Residue swaps in a minibinder against Cas2

The target was CRISPR-associated endoribonuclease Cas2 from Bacteria.

Target sequence: MRFSYLVCYDICDDKRLRKVFQTMRGYGDHLQFSIFECQLTGRDLARCRADLAAIINHKEDQVLFVNLGPAEGRGDRVITALGKPYTAVDSPCIIV

Starting binder, 64 residues and the first incumbent: GEVFRFLKYNEAAALEVNEKTKRASLYLKKDVPPAYRRKYARGTMKLIQFAFKNGIKIVSVILQ

In silico complex, binder last:
């Protein structure tokens, strides 16, 4: 079964950062600086984690894998790129 | 009625939380000034960690 993952990272060294970026291009789509969206099986996830673990400095770098749920029927909501930012997010609602 | 909470750490990301369902949408800004990219990535990661710690499930990501 394939799940959508958001993969976010903070890599402290430029050489490692470039290597992480190139690795992630093999797993998913680049959304923003240090943020990818991937459609991964459990096997794909295990490989991705292992590949990144071989690159990063475990004392100062961080990688987050966020499971967004099953990939089926979700791709267009997760990867949608809109033109100008809509203002609803930039005008926060009061929670009552 | 539905109650939403908007959470921001910085200008790069926001989290729109449905308080009843504990489901959230993560909003990301596509255009981040190069000088602030690391800072904004860290802010986005802190919002994600906040959601996890508070039982909030991120179910969509919207790039704008």
């Amino acid at each position: 079964m394939r799940f959508s993952y958001l993969v976010c990272y903070d890599i402290c060294d430029d050489k490692r950062l470039r290597k992480v970026f190139q690795t992630m291009r093999g797993y998913g789509d680049h959304l923003q600086f240090s943020i990818f969206e991937c459609q991964l099986t459990g096997r794909d996830l295990a490989r991705c984690r292992a590949d990144l673990a071989a690159i990063i400095n475990h004392k100062e770098d961080q990688v987050l894998f966020v499971n967004l749920g099953p990939a089926e029927g979700r791709g267009d909501r997760v990867i949608t790129a809109l033109g100008k930012p809509y203002t609803a997010v930039d005008s926060p609602c009061i929670i009552v | 009625g539905e109650v939403f909470r908007f959470l921001k750490y910085n200008e790069a990301a926001a989290l729109e939380v449905n308080e009843k369902t504990k489901r959230a949408s993560l909003y990301l800004k596509k255009d981040v000034p190069p000088a602030y990219r690391r800072k904004y990535a860290r802010g986005t990661m802190k919002l994600i960690q906040f959601a996890f710690k508070n039982g909030i499930k991120i179910v969509s990501v919207i790039l704008q």

The structures and the binding effects reported here were all predicted by computation; none was measured.

1. The first candidate combined F4I, S25I and M45I. If these swaps were introduced into the binder, predicted binding to the target would stay about the same, so the incumbent was kept. Binder residues 4 (a loop) and 25 (a strand) had no steady target contact before or after. M45, on the binder's first helix, lay against target residues C8, Y9, D10, Q62 and L64; I45 kept all of these but Q62. Isoleucine is also nonpolar, which may be why the exchange was tolerated.

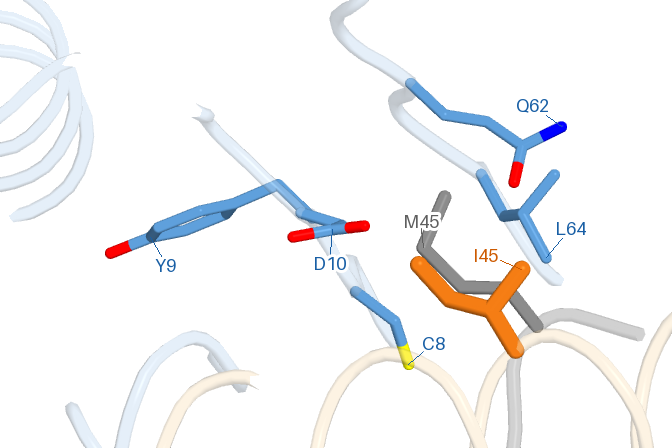
Close-up of M45I, with the old side chain in gray, the new one in orange and target residues C8, Y9, D10, Q62 and L64 in blue. These views use one predicted model apiece and draw its polar contacts as dashes; the discussion ignores those that don't recur across predictions.

2. The next candidate carried A41D alone, on the first helix. Binding of the binder after A41D was predicted to be worse than that of the incumbent, which stayed in place. A41 had made only light contact with target residues Y9, F33 and S34. D41 hydrogen-bonded to S34, through both its side chain and its backbone, but the binder's K29 lost its backbone hydrogen bond to Q32. A plausible inference is that the new polar contacts did not repay placing a charge beside F33.

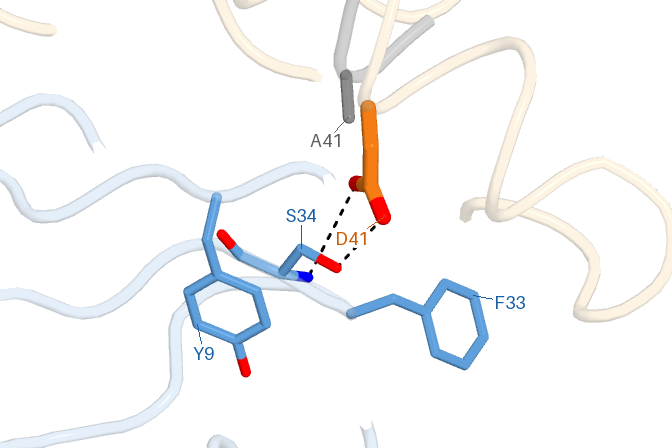
Close-up of A41D, showing target residues Y9, F33 and S34.

3. Y27T, M45K and K57T were tried together. On the matter of this trio, predicted binding suffered, and the incumbent was retained. Y27 had no steady contact, and K57, in a loop, lost a slight touch on the target's N67. K45 gained a salt bridge with D10 and a hydrogen bond to Q62 while still lying against C8 and L64. The likely cost, by inference, was a charged group set among nonpolar neighbors, though the other two swaps may have contributed.

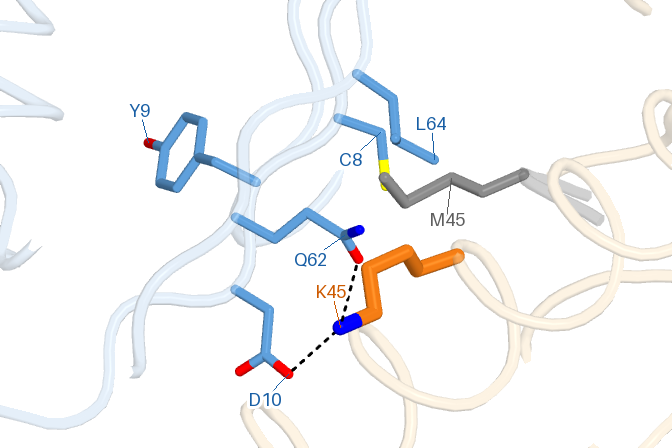
Close-up of M45K, showing target residues C8, Y9, D10, Q62 and L64.

4. M45W was tested alone. Against the incumbent, M45W was predicted to leave the binder far poorer, and it was not carried forward. The methionine had touched C8, Y9, D10, Q62 and L64. With tryptophan, the model settled on no reliable placement, so no new contacts can be described. The side chain's much greater bulk may have been too large for this site.

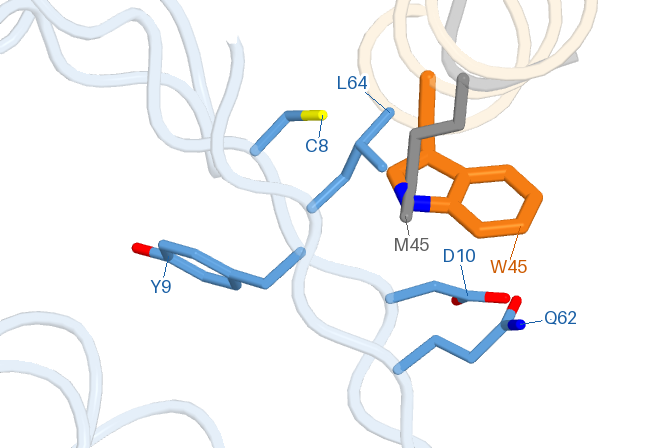
Close-up of M45W, showing target residues C8, Y9, D10, Q62 and L64.

5. This candidate joined K8W, R38E and R42F. If the three were introduced, predicted binding would weaken greatly; the incumbent stayed. K8, on the first strand, had only grazed V89. On the first helix, R38 had formed a salt bridge with D10 and a hydrogen bond to the backbone of I11, and R42 a second salt bridge with D10. No dependable pose emerged for the new binder. The swaps removed two positive charges and added a negative one near an acidic residue, a probable reason for the loss.

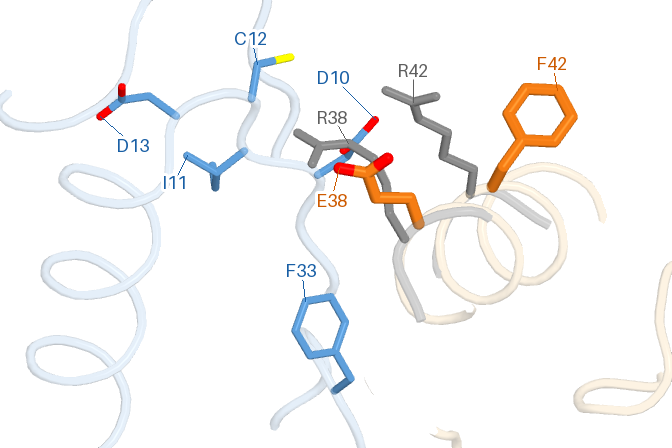
Close-up of R38E and R42F, laid onto the earlier design's pose, showing target residues D10, I11, C12, D13 and F33.

6. K8L, M45E and L63E came together. Binding of the binder after these swaps was predicted to be far worse than that of the incumbent, which was kept. K8 and L63, both on strands, had only light contacts, with V89 and L31 respectively, whereas M45 sat centrally against C8, Y9, D10, Q62 and L64. The new binder's placement was unreliable. Glutamate at 45 would bring negative charge close to D10, which may have contributed, but the trio cannot be separated.

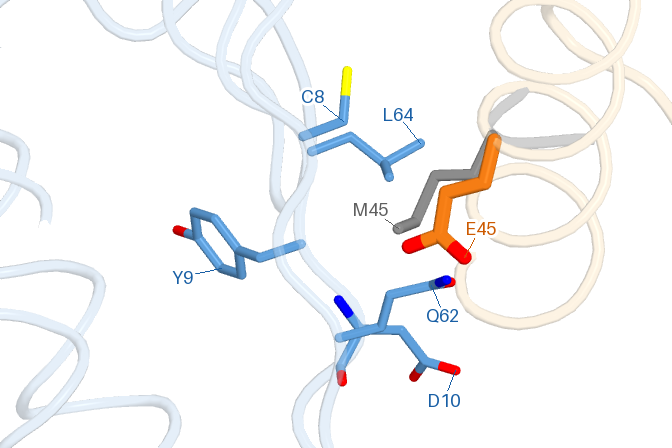
Close-up of M45E, laid onto the earlier design's pose, showing target residues C8, Y9, D10, Q62 and L64.

7. F4L was paired with K29Q. On the matter of this pair, predicted binding was essentially unaffected, and the incumbent remained. Residue 4 had no steady contact in either form. K29, in a loop, hydrogen-bonded to Q32 through its backbone, and Q29 did the same. That bond does not depend on the side chain, which probably explains the tolerance. R42 lost its packing against D10, and I58 its packing against L68, without a clear predicted penalty.

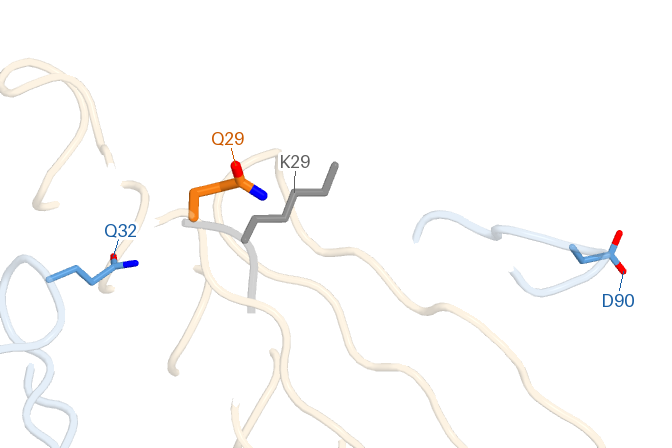
Close-up of K29Q, showing target residues Q32 and D90.

8. E19K, R42V and Q64N formed the next candidate. Against the incumbent, it was predicted to be a far poorer binder, and it was set aside. E19 had no steady contact, and Q64, near the end of the chain, only brushed V89. R42 was the substantial contact, pairing its charge with D10. Valine cannot form that salt bridge, a likely contributor, although no trustworthy pose was available to show what replaced it.

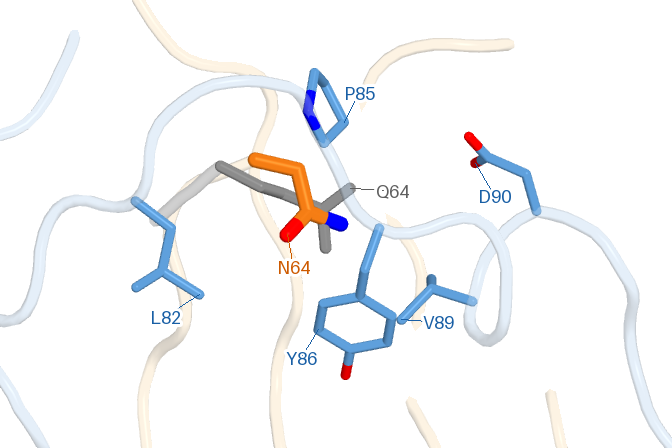
Close-up of Q64N, laid onto the earlier design's pose, showing target residues L82, P85, Y86, V89 and D90.

9. L7Q, Y9K and A41P were introduced together. If these swaps were made, binding was predicted to improve, and the candidate became the new incumbent, carrying all three forward. Residues 7 and 9, on the first strand, had no steady target contact before or after. A41 had made slight contact with Y9, F33 and S34; P41 packed properly against F33 and S34. R37 and R38 both gained salt bridges with D14, and V32 reached F33. Proline's larger nonpolar surface may have helped, but the swaps were not tested separately.

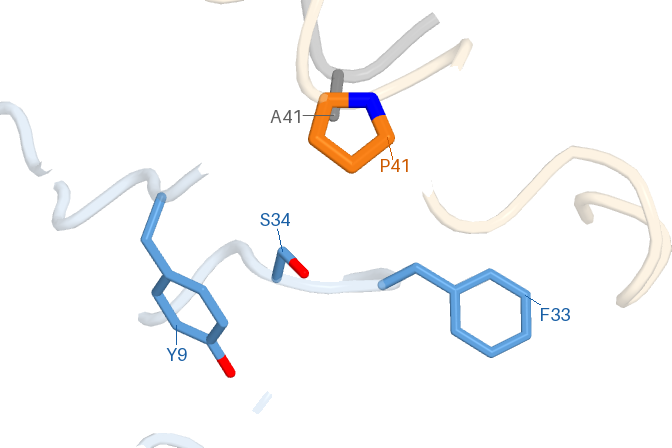
Close-up of A41P, showing target residues Y9, F33 and S34.

10. On this new incumbent, K29R, R37S and Y40D were combined. Binding after these swaps was predicted to be far worse than the incumbent's, so none was kept. R29 preserved the backbone hydrogen bond to Q32. S37 still lay against F33 but lost the salt bridge with D14, and D40 lost a light touch on Q32. R38 also lost its salt bridge with D14. Fewer charge pairs with the acidic D14 could account for much of the drop, despite two new backbone hydrogen bonds from the binder's last strand.

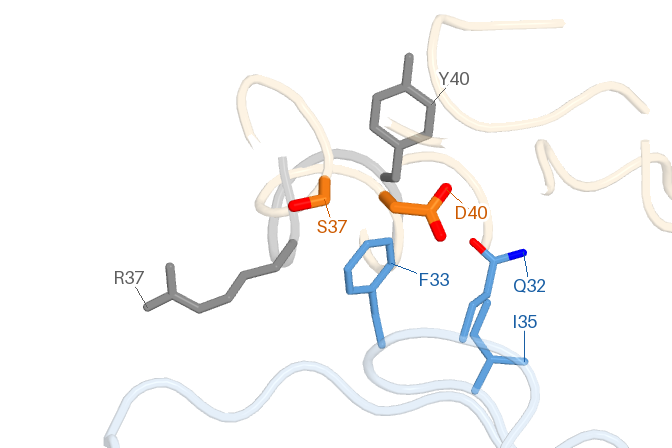
Close-up of R37S and Y40D, with the old binder laid onto the new pose, showing target residues Q32, F33 and I35.

11. T44I and M45W, neighbors on the first helix, were tried as a pair. On the matter of this pair, predicted binding suffered severely, and the incumbent stayed. T44 had packed on I35, and M45 on C8, Y9, D10, Q62 and L64. Again no firm pose emerged. Tryptophan's bulk is a reasonable suspect, since M45W had done badly alone in the original background; T44I itself remains unjudged.

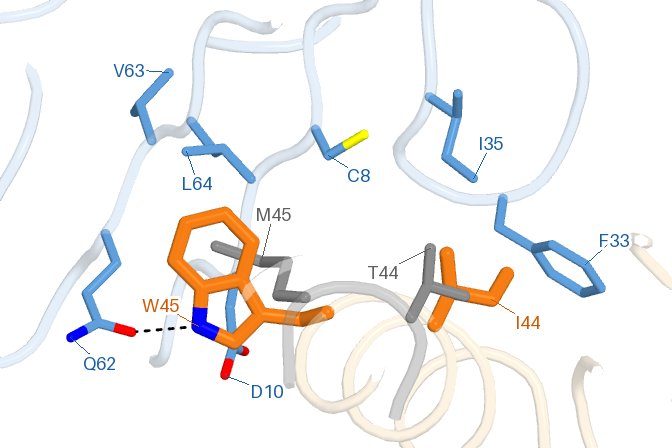
Close-up of M45W and T44I, showing target residues C8, D10, F33, I35, Q62, V63 and L64.

12. This candidate held L26Y, R42F and I48Y. Against the incumbent, it was predicted to be a far poorer binder and was dropped. L26, on the third strand, had only skimmed L6. R42 had paired with D10, and I48, further along the helix, had packed on C8, L64 and V66. The new pose was not dependable. Losing the arginine's charge is one likely factor; the two added tyrosines cannot be assessed separately.

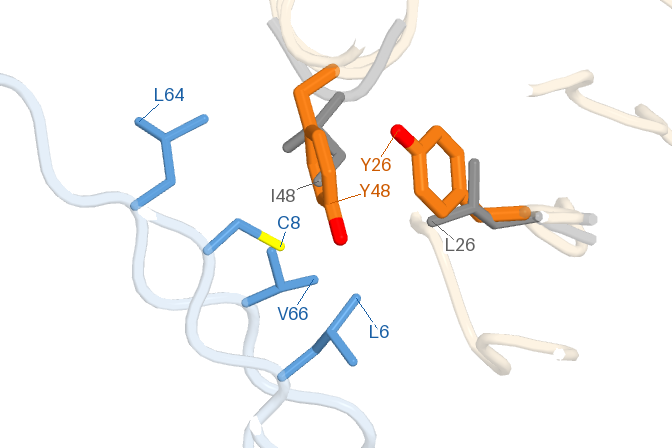
Close-up of I48Y and L26Y, laid onto the earlier design's pose, showing target residues L6, C8, L64 and V66.

13. M45Y, V61L and L63F were combined. If they were introduced, binding was predicted to weaken greatly, and the incumbent was kept. Y45 retained C8, Y9, D10 and L64 and hydrogen-bonded to Q62. L61, on the last strand, still packed on L6 and L68, while F63 moved from V96 to L31. Elsewhere, L28 left I35, and V32 lost both Q32 and F33. The larger side chains may have displaced those contacts, but no single swap can be blamed.

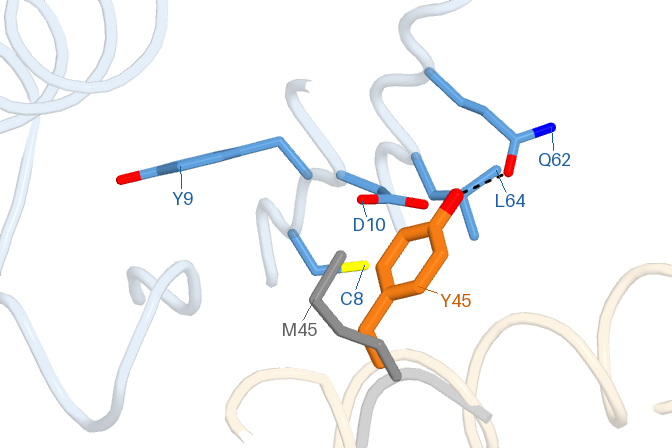
Close-up of M45Y, with the old binder laid onto the new pose, showing target residues C8, Y9, D10, Q62 and L64.

14. R37T was tested by itself. Binding after R37T was predicted to be far worse than that of the incumbent, which remained. R37 had packed on F33 and formed a salt bridge with D14. T37 kept the first contact and lost the second. Because this was the only swap, the lost charge pairing is the most natural inference for the fall.

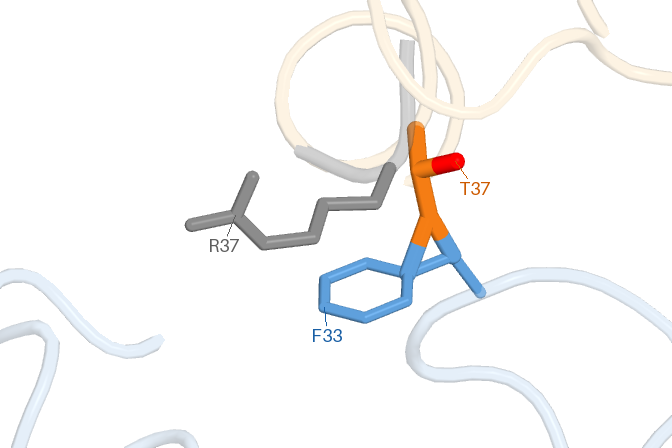
Close-up of R37T, with the old binder laid onto the new pose, showing target residue F33.

15. T44V was joined with M45I. On the matter of this pair, predicted binding improved, and both swaps passed into a new incumbent. V44 kept the contact with I35, and I45 kept C8, Y9 and L64 while giving up D10 and Q62. K30 gained a backbone hydrogen bond to Q32, and Y40 packed on Q32; R38 lost its hydrogen bond to the backbone of C12. Replacing a polar threonine with nonpolar valine beside I35 may have helped, though the pair was not split.

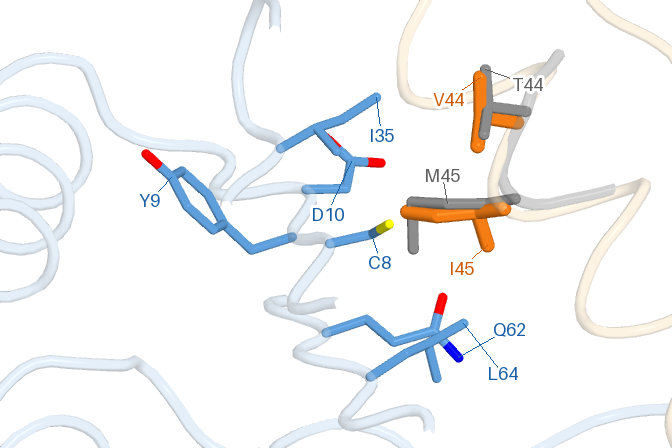
Close-up of M45I and T44V, with the old binder laid onto the new pose, showing target residues C8, Y9, D10, I35, Q62 and L64.

16. V3I, R38Y and F52I came next. Against the incumbent, they were predicted to leave a far poorer binder, and none was retained. V3 had touched I94 only lightly, and F52 had no steady contact. R38 had hydrogen-bonded to the backbone of I11 and formed a salt bridge with D14. Tyrosine carries no positive charge to pair with D14, a probable part of the loss, but the new pose was too uncertain to inspect.

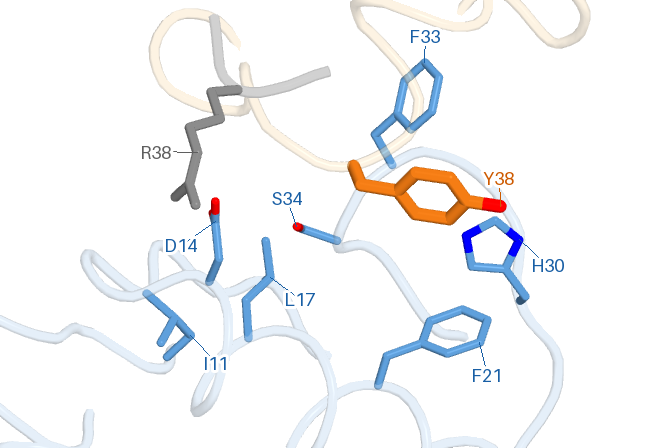
Close-up of R38Y, laid onto the earlier design's pose, showing target residues I11, D14, L17, F21, H30, F33 and S34.

17. S60R, on the last strand, was tried alone. If S60R were introduced, binding was predicted to improve, and the swap was carried into a new incumbent. S60 had barely met L68, and R60 made only a light contact with G75. Y40 gained packing on I35, and L63 on L31, while P41 lost F33 and R5 lost a backbone hydrogen bond with I94. These mixed changes do not clearly explain the gain.

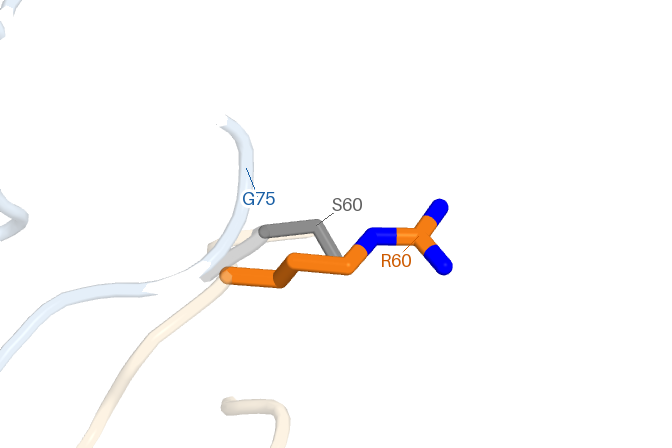
Close-up of S60R, showing target residue G75.

18. V44T and I45M restored the original residues at both positions. Binding after this pair was predicted to be far worse than the incumbent's, so V44 and I45 stayed. T44 kept I35 but lost C8. M45 kept every contact of I45 and added Q62, yet K30 lost its backbone hydrogen bond to Q32. Valine's nonpolar character may suit C8 and I35 better than threonine's hydroxyl, but the two effects remain joined.

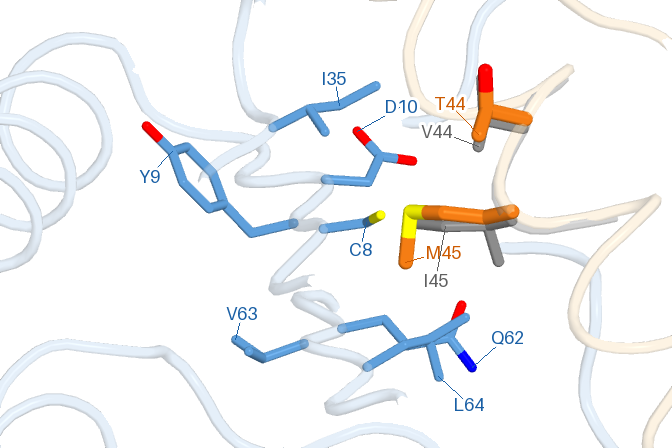
Close-up of I45M and V44T, with the old binder laid onto the new pose, showing target residues C8, Y9, D10, I35, Q62, V63 and L64.

19. V3I, P41S and I45F were combined. On the matter of this trio, predicted binding suffered badly, and the incumbent was unchanged. Residue 3 had no steady contact in either form. S41 packed on F33 instead of S34, and F45 kept its predecessor's contacts and added Q62. However, L28 lost I35, V32 lost F33, and K30 lost its backbone hydrogen bond to Q32. The bulkier phenylalanine may have disturbed the fit, though P41S could also have mattered.

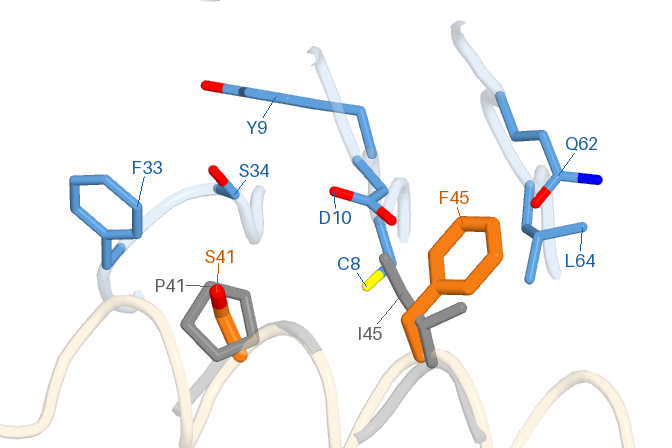
Close-up of I45F and P41S, with the old binder laid onto the new pose, showing target residues C8, Y9, D10, F33, S34, Q62 and L64.

The S60R candidate was the best overall, predicted to bind far better than the starting binder. It combined L7Q, Y9K, A41P, T44V, M45I and S60R.

Final binder: GEVFRFQKKNEAAALEVNEKTKRASLYLKKDVPPAYRRKYPRGVIKLIQFAFKNGIKIVRVILQ

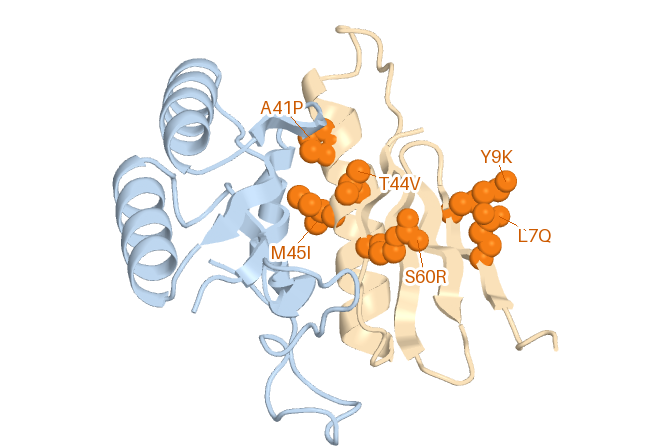
The whole final complex, with the target in pale blue, the binder in pale orange and the side chains that differ from the start as orange spheres.

What this target wants from a binder

The predictions favored a binder helix with arginines at 37, 38 and 42, facing the target's acidic D10 and D14. The evidence was clearest at 37, where threonine alone brought a large predicted loss. Replacements at 38 and 42 also failed badly, but always alongside other swaps.

Position 45 favored a compact, flexible or branched nonpolar side chain against C8, Y9 and L64. Methionine and isoleucine both served, with isoleucine preferred when paired with V44, which met C8 and I35. Tryptophan failed alone; tyrosine, phenylalanine, lysine and glutamate all appeared in weaker combinations. Contact count was a poor guide here, since several of these kept or added contacts.

At 41, proline was favored near F33 and S34, while aspartate alone was unfavorable. Arginine at 60 helped for reasons the contacts left unclear. At 29, the backbone bond to Q32 tolerated glutamine. Nonpolar residues at 28, 32, 48, 61 and 63 completed the interface, though their individual needs were not isolated.

The predictions therefore advise against removing the helix arginines, placing charge or aromatic bulk at 45, or putting an acid at 41.